# Side-chain swaps in a minibinder against Glycos_transf_2

The target was Glycos_transf_2 from Lactobacillaceae.

Target sequence: MLIVFFVIIATYNGEKYIQKQLQSILNQRQQPDEVIIRDDCSTDSTGNLIESFIKENGLSNWSFKINAFNKGYRGNF

Starting minibinder: MLKIALESTPVPERPGKPRRWDLGVEADDGSANLGVRIEDRDRALTLFAQMLDQLLKVAKDGMPLPEAMARIKALAGLPPDATRENLPPDDN

Modelled complex:
Amino acid sequence: MLIVFFVIIATYNGEKYIQKQLQSILNQRQQPDEVIIRDDCSTDSTGNLIESFIKENGLSNWSFKINAFNKGYRGNF
Amino acid sequence: MLKIALESTPVPERPGKPRRWDLGVEADDGSANLGVRIEDRDRALTLFAQMLDQLLKVAKDGMPLPEAMARIKALAGLPPDATRENLPPDDN
């Protein structure tokens, strides 16, 4: 029986740690079947860093989505 | 299917406090369902990597899931009946 393994990451303003976090996945001797990364409307470089990491490493089984709005509390209506 | 999730979540009641970190492990057949709340970012990231290593052994090397879950709880400092709030809070 095959066990499919997913990694899910939800991040916010993680420009200081996100690259290390993503590299720690790549550093594993084995790799998950899918990695799903969601950004909660970061206001720093987090989204750009994630996109560059995926592209530069050719990670076809990783997906990334950024929320289109960062309105904070008042923008959630 | 087997999942690990690490989520940075807001603390709306305490807007001046750092976001918390929710680390979860879940198997589709219900054989694993663990959630851990961690306040310290570096602790959360370290534990995430340690748990990922164990769960990859389950998924790819055939380690029994109950064995991995016992190791994961030990890494997190959790007894079997621990709540999600076992980590020391900074704002206590």
């Amino acid at each position: 029986m095959l066990i499919v393994f997913f990694v899910i990451i939800a991040t916010y303003n993680g420009e200081k740690y996100i690259q290390k976090q993503l590299q720690s996945i790549l550093n594993q001797r084995q790799q998950p079947d899918e990695v799903i990364i969601r950004d909660d409307c970061s206001t720093d470089s987090t989204g750009n860093l994630i996109e560059s990491f995926i592209k530069e490493n050719g990670l076809s089984n990783w997906s990334f989505k950024i929320n289109a709005f960062n309105k904070g509390y008042r923008g959630n209506f | 299917m087997l999942k690990i999730a690490l989520e940075s979540t807001p603390v709306p009641e305490r807007p001046g406090k750092p976001r918390r970190w929710d680390l979860g492990v879940e198997a589709d057949d219900g054989s694993a369902n663990l959630g851990v709340r961690i306040e310290d970012r570096d602790r959360a990231l370290t534990l995430f990597a340690q748990m990922l290593d164990q769960l990859l052994k389950v998924a790819k090397d055939g380690m029994p899931l109950p064995e991995a879950m016992a190791r994961i709880k030990a890494l997190a400092g959790l007894p079997p009946d621990a709540t999600r709030e076992n980590l020391p809070p900074d704002d206590n």

All structures and outcomes here came from computation, and none was measured in an experiment.

## The first strand and the helix

Trial 1 swapped L6->I in the binder's first strand and ranked about level with the starting design, which remained the incumbent, the best design so far. Both residues made backbone hydrogen bonds with target I8 and A10, a pairing that need not depend on the side chain. Isoleucine added contact with target I9, while binder F48 lost it.

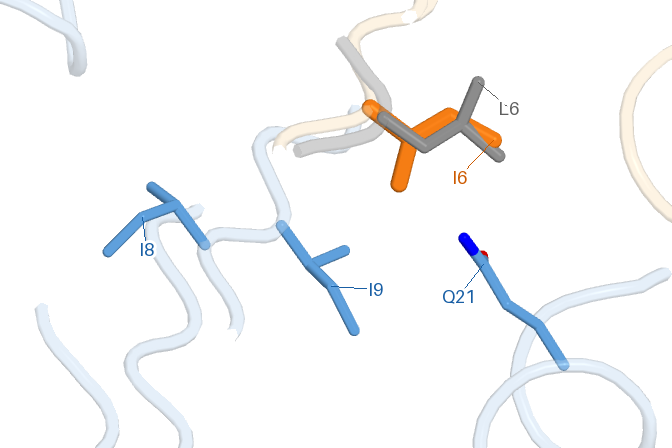
L6->I beside target I8, I9 and Q21, with the old side chain gray, the new one orange and target residues blue. The close-ups each come from a single predicted structure, whose polar contacts are dashed; some don't hold up in repeat predictions, and the text doesn't count them.

Trial 2 combined R41->W and K57->E in the binder's helix and ranked far lower. R41 had rested against target Y17, but the binder now docked differently, with W41 against target Q21 and I25 and hydrogen-bonded to S24. K57 had only grazed target Q30, and E57 made no lasting contact. Neither swap could be blamed alone.

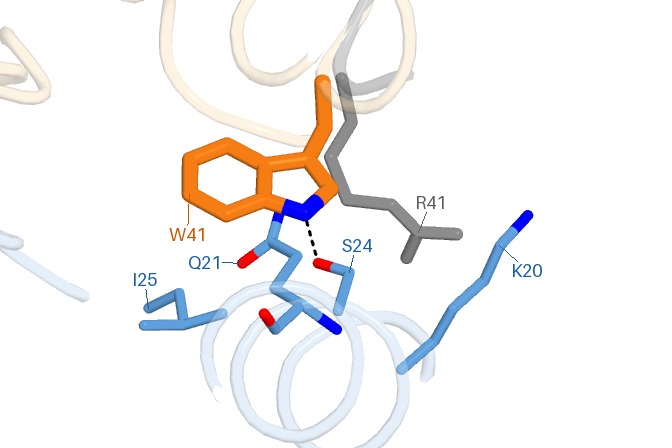
R41->W with target K20, Q21, S24 and I25, the old binder laid onto the new pose.

In trial 3, the helix swap L56->V was predicted to weaken binding. Leucine had reached target F5, Q28, Q30, Q31 and P32, of which valine kept only F5 and Q30. The shorter side chain probably could not span the gap between the target's strand and loop.

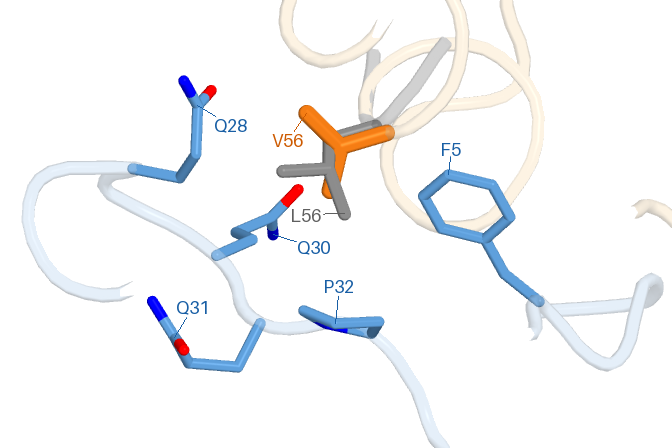
L56->V among target F5, Q28, Q30, Q31 and P32.

Trial 4 paired L2->Y in the strand with L52->H in the helix, and the predicted effect was strongly negative. The variant could not be placed reliably on the target. Binder L2 and L52 had both lain against target F5, with L52 also meeting I25 and Q28. Polar rings may suit this greasy patch poorly, though the swaps' effects were not separated here.

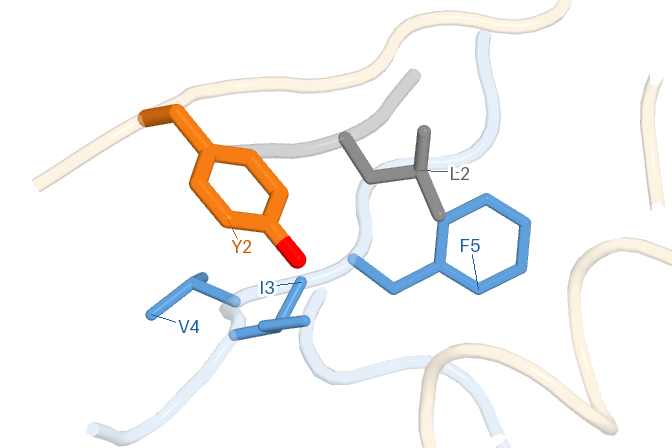
L2->Y near target I3, V4 and F5, the variant laid onto the earlier design's pose.

L2->F with the helix swap A59->L, in trial 5, was expected to reduce affinity sharply. Again no dependable binding arrangement emerged. Binder A59 had sat against target I3 and F5, so both swaps added bulk around F5. Crowding was a plausible cause, from either or both.

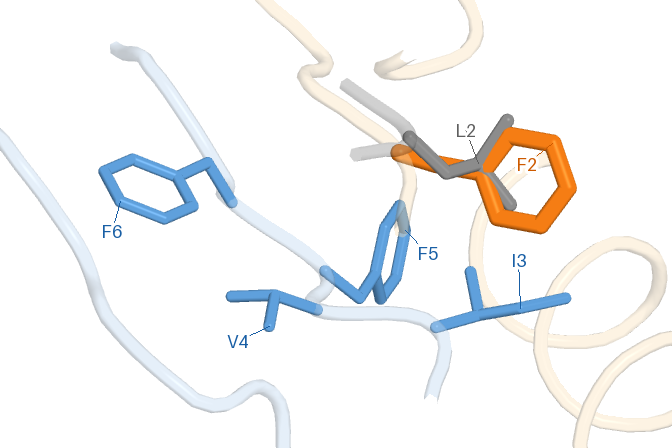
L2->F near target I3, V4, F5 and F6, the variant laid onto the earlier design's pose.

## The helix along the target's surface

Trial 6 made R41->E, which was predicted to strengthen binding and became the incumbent. Glutamate lay against target Y17 just as arginine had. Elsewhere, binder L6 gained target I9 and Q21 and binder P10 gained Y12, while binder R19 lost Y12 and its salt bridge to D40. A negative charge may be more welcome near target K16 and K20, although E41 formed no salt bridge.

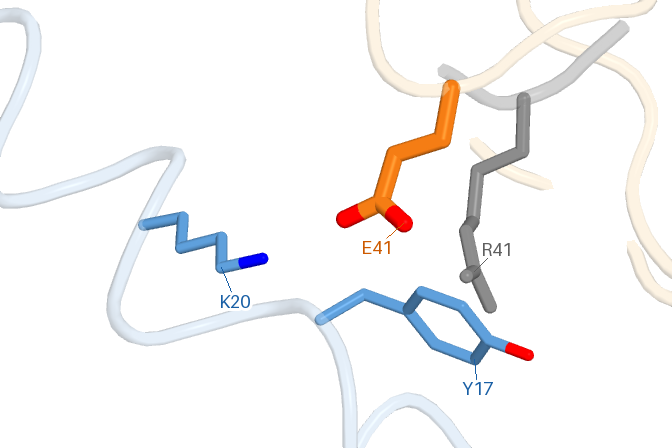
R41->E beside target Y17 and K20.

The helix swap F48->L ranked lower in trial 7. The phenyl ring had covered target V7, I9, S24 and I25, whereas leucine merely brushed Q21 and S24. It was apparently too small to fill this largely hydrophobic space between the target's strand and helix.

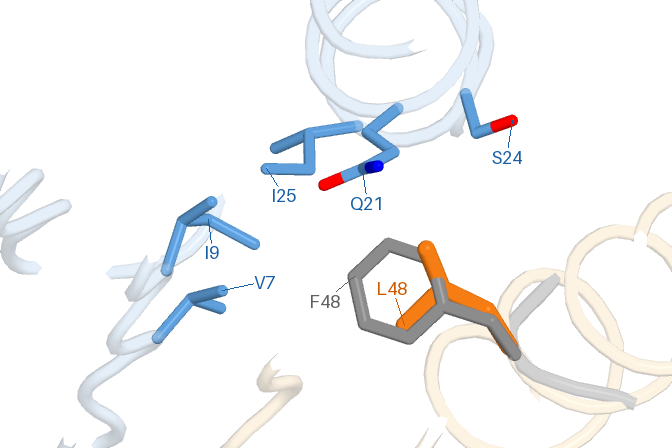
F48->L with target V7, I9, Q21, S24 and I25.

Trial 8 joined L52->M with the loop swap L87->F. The pair was expected to enhance affinity, and both were carried forward. M52 kept target I25 and Q28 but lost F5, and neither residue at binder position 87 held onto the target. Binder A5 regained target I8, and binder E7 hydrogen-bonded to the backbone of target Y73. The contacts did not reveal which swap mattered.

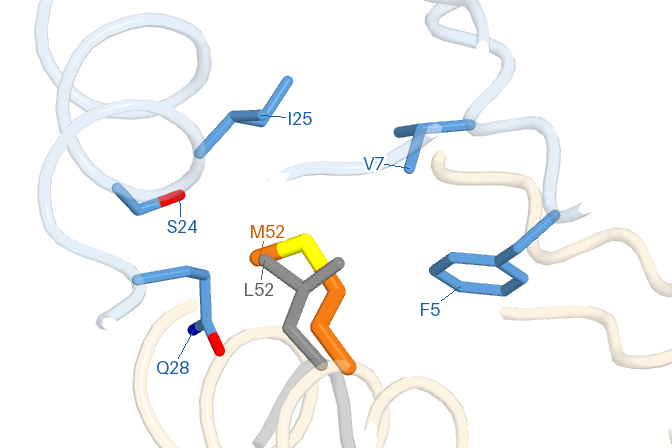
L52->M with target F5, V7, S24, I25 and Q28.

Trial 9 tried F48->L together with L56->P and ranked far below the incumbent. L48 again lost target V7 and I9, and P56 kept target F5 and Q30 but gave up Q28 and Q31. Proline also lacks the backbone NH that a helix needs, so it may have compounded the loss seen with F48->L alone.

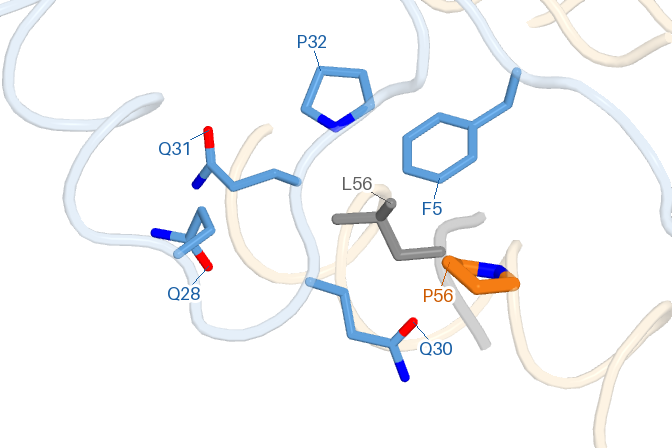
L56->P among target F5, Q28, Q30, Q31 and P32.

For E41->D with D53->F, in trial 10, the predicted effect was strongly negative. Aspartate kept the charge but, being shorter, no longer reached target Y17. Binder D53 had made a backbone hydrogen bond to target Q28, which F53 only skimmed. Either loss could have contributed.

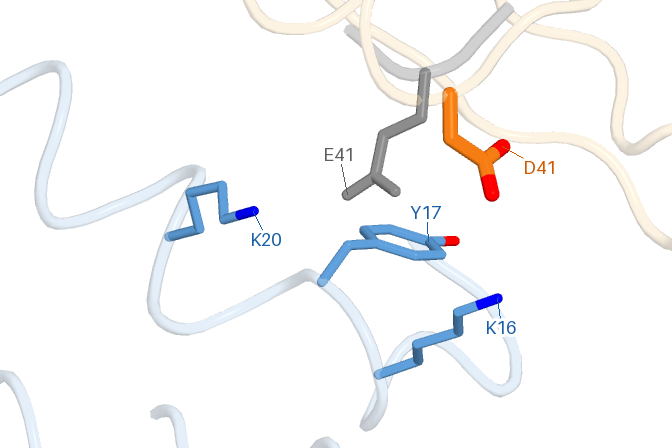
E41->D near target K16, Y17 and K20.

## The helix and the target's Q28–D33 loop

In trial 11, K60->N at the end of the binder's helix was expected to reduce affinity. Lysine had lain against target Q30 and formed a salt bridge with D33. Asparagine kept Q30 and hydrogen-bonded to it, but a short neutral side chain evidently could not replace the charge pair.

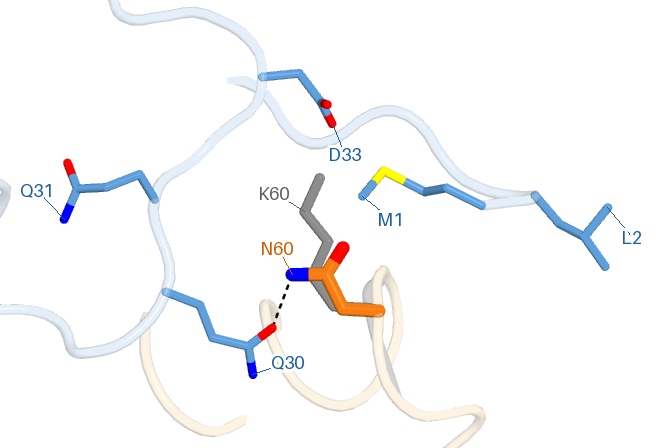
K60->N with target M1, L2, Q30, Q31 and D33.

D53->A left predicted binding essentially unchanged in trial 12 and was not kept. The hydrogen bond to target Q28 came from the binder's backbone and survived, suggesting that the acidic side chain contributed little.

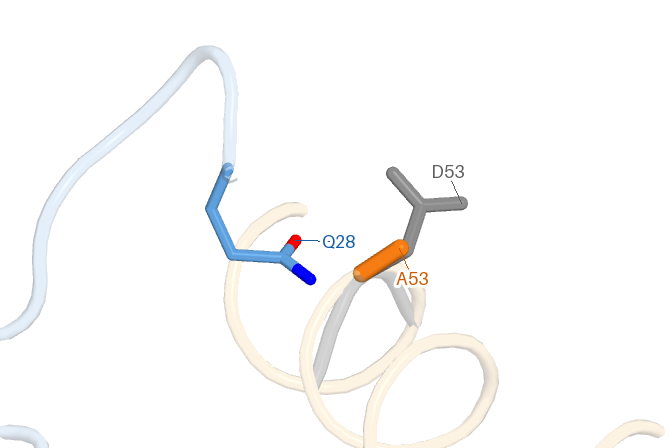
D53->A beside target Q28.

## The paired strands

Trial 13, E7->L in the binder's first strand, ranked lower. Glutamate had touched target A10, G72 and Y73 and hydrogen-bonded to the Y73 backbone. Leucine kept contact with A10 and Y73 and removed a like charge near target D40, but the lost hydrogen bond seemed to count for more.

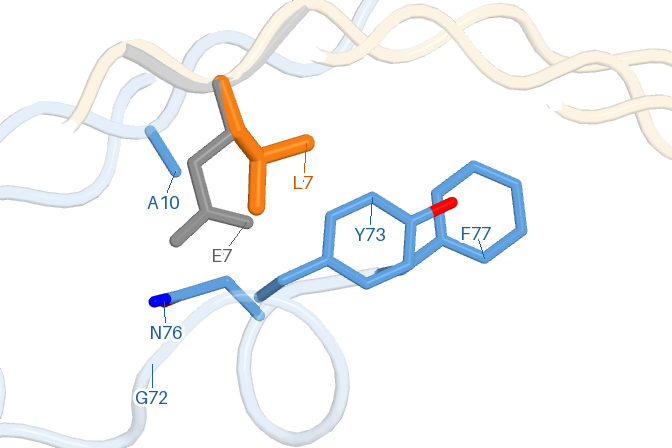
E7->L with target A10, G72, Y73, N76 and F77.

Trial 14 combined A5->G in the strand with R84->K in a loop and was predicted to weaken binding. Alanine's methyl group had met target I8 and F77, which glycine hardly reached. R84 had hydrogen-bonded to target Y73, whereas K84 sat near the similarly charged target R74. Both changes looked unfavorable, but neither was tested alone.

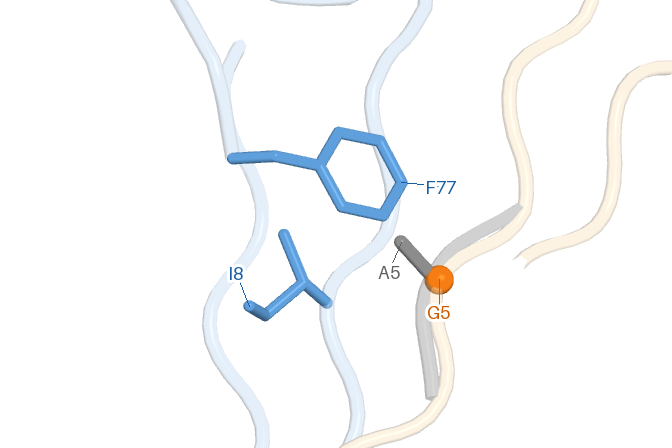
A5->G beside target I8 and F77.

L2->Y by itself, in trial 15, ranked far lower. Tyrosine preserved the backbone bonds to target V4 and F6 and the contact with F5, and added I3. Elsewhere, binder A5, E26 and L56 lost target I8, F77 and Q31, respectively. The local contacts did not explain the drop, though a bulky ring disturbing the wider fit would agree with trials 4 and 5.

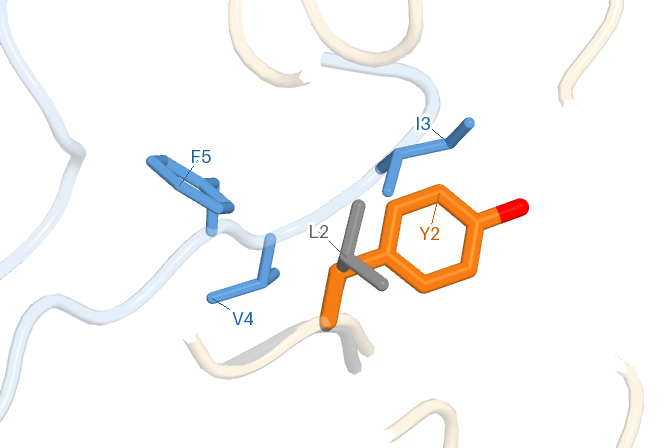
L2->Y with target I3, V4 and F5.

Trial 16 swapped P10->Y at the strand's far end. The predicted effect was positive, and the variant became the incumbent. Proline had touched target Y12, while tyrosine lay against target Y17 and made backbone hydrogen bonding with A10. The strand also slid by two residues, so binder L2 paired with target L2 and V4 instead of V4 and F6. Replacing proline frees a backbone NH, which probably allowed the longer pairing.

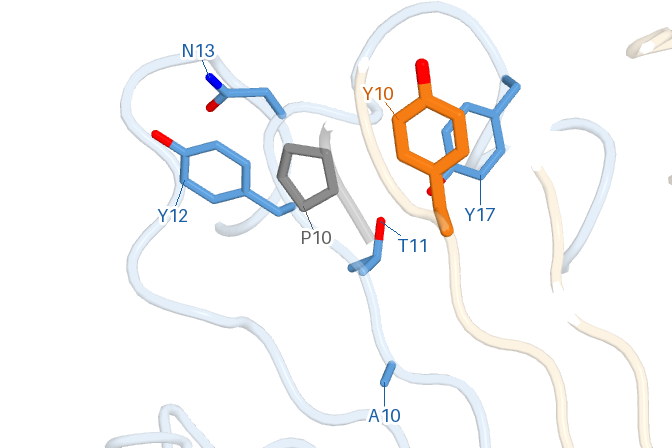
P10->Y with target A10, T11, Y12, N13 and Y17, the old binder laid onto the new pose.

Trial 17, L2->M, ranked about the same as the incumbent, which stayed. Methionine retained the backbone bonds to target L2 and V4 and the contact with I3, losing only target M1. In this register, a flexible side chain of similar size appeared to serve equally well.

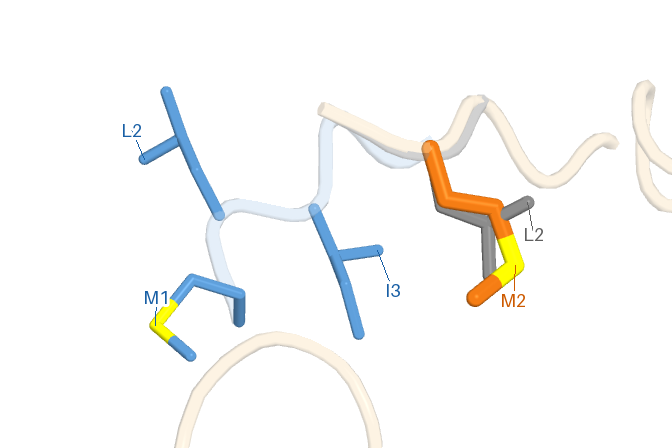
L2->M beside target M1, L2 and I3.

## The whole interface

The best design was that of trial 16, carrying P10->Y, R41->E, L52->M and L87->F. It ranked far higher than the start, and its interface was predicted with confidence.

Final sequence: MLKIALESTYVPERPGKPRRWDLGVEADDGSANLGVRIEDEDRALTLFAQMMDQLLKVAKDGMPLPEAMARIKALAGLPPDATRENFPPDDN

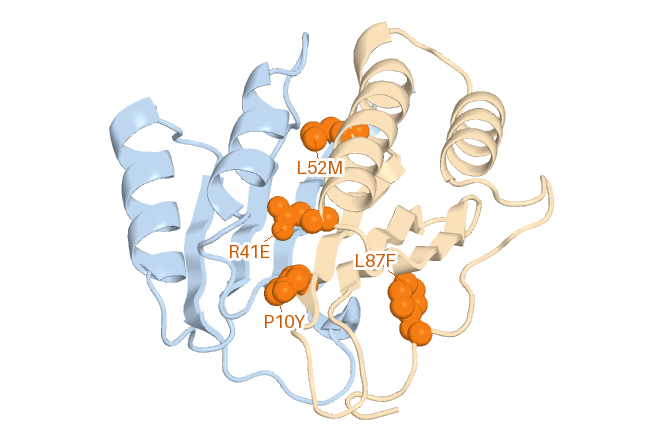
The final complex, with the target pale blue, the binder pale orange and side chains that differ from the start as orange spheres.

The predictions favor a binder strand whose even positions, 2 through 10, pair by backbone with the target strand from L2 to A10. Position 10 did better as tyrosine, against target Y17, than as proline. Position 2 suited leucine or methionine, and position 6 took leucine or isoleucine. Glutamate was preferred to leucine at position 7, though that was tested before the strand slid.

On the binder's helix, the predictions favor a large aromatic at 48 over target V7, I9 and I25, an extended hydrophobic side chain at 52, and leucine at 56 between target F5 and the Q28–P32 stretch. The ends call for long charged residues: glutamate at 41 by target Y17, and lysine at 60 for target D33. They argue against tyrosine at binder position 2, smaller side chains at 48 or 56, and losing the charge at 60. Phenylalanine at 2 and proline in the helix also look risky, though each was tried only alongside another swap.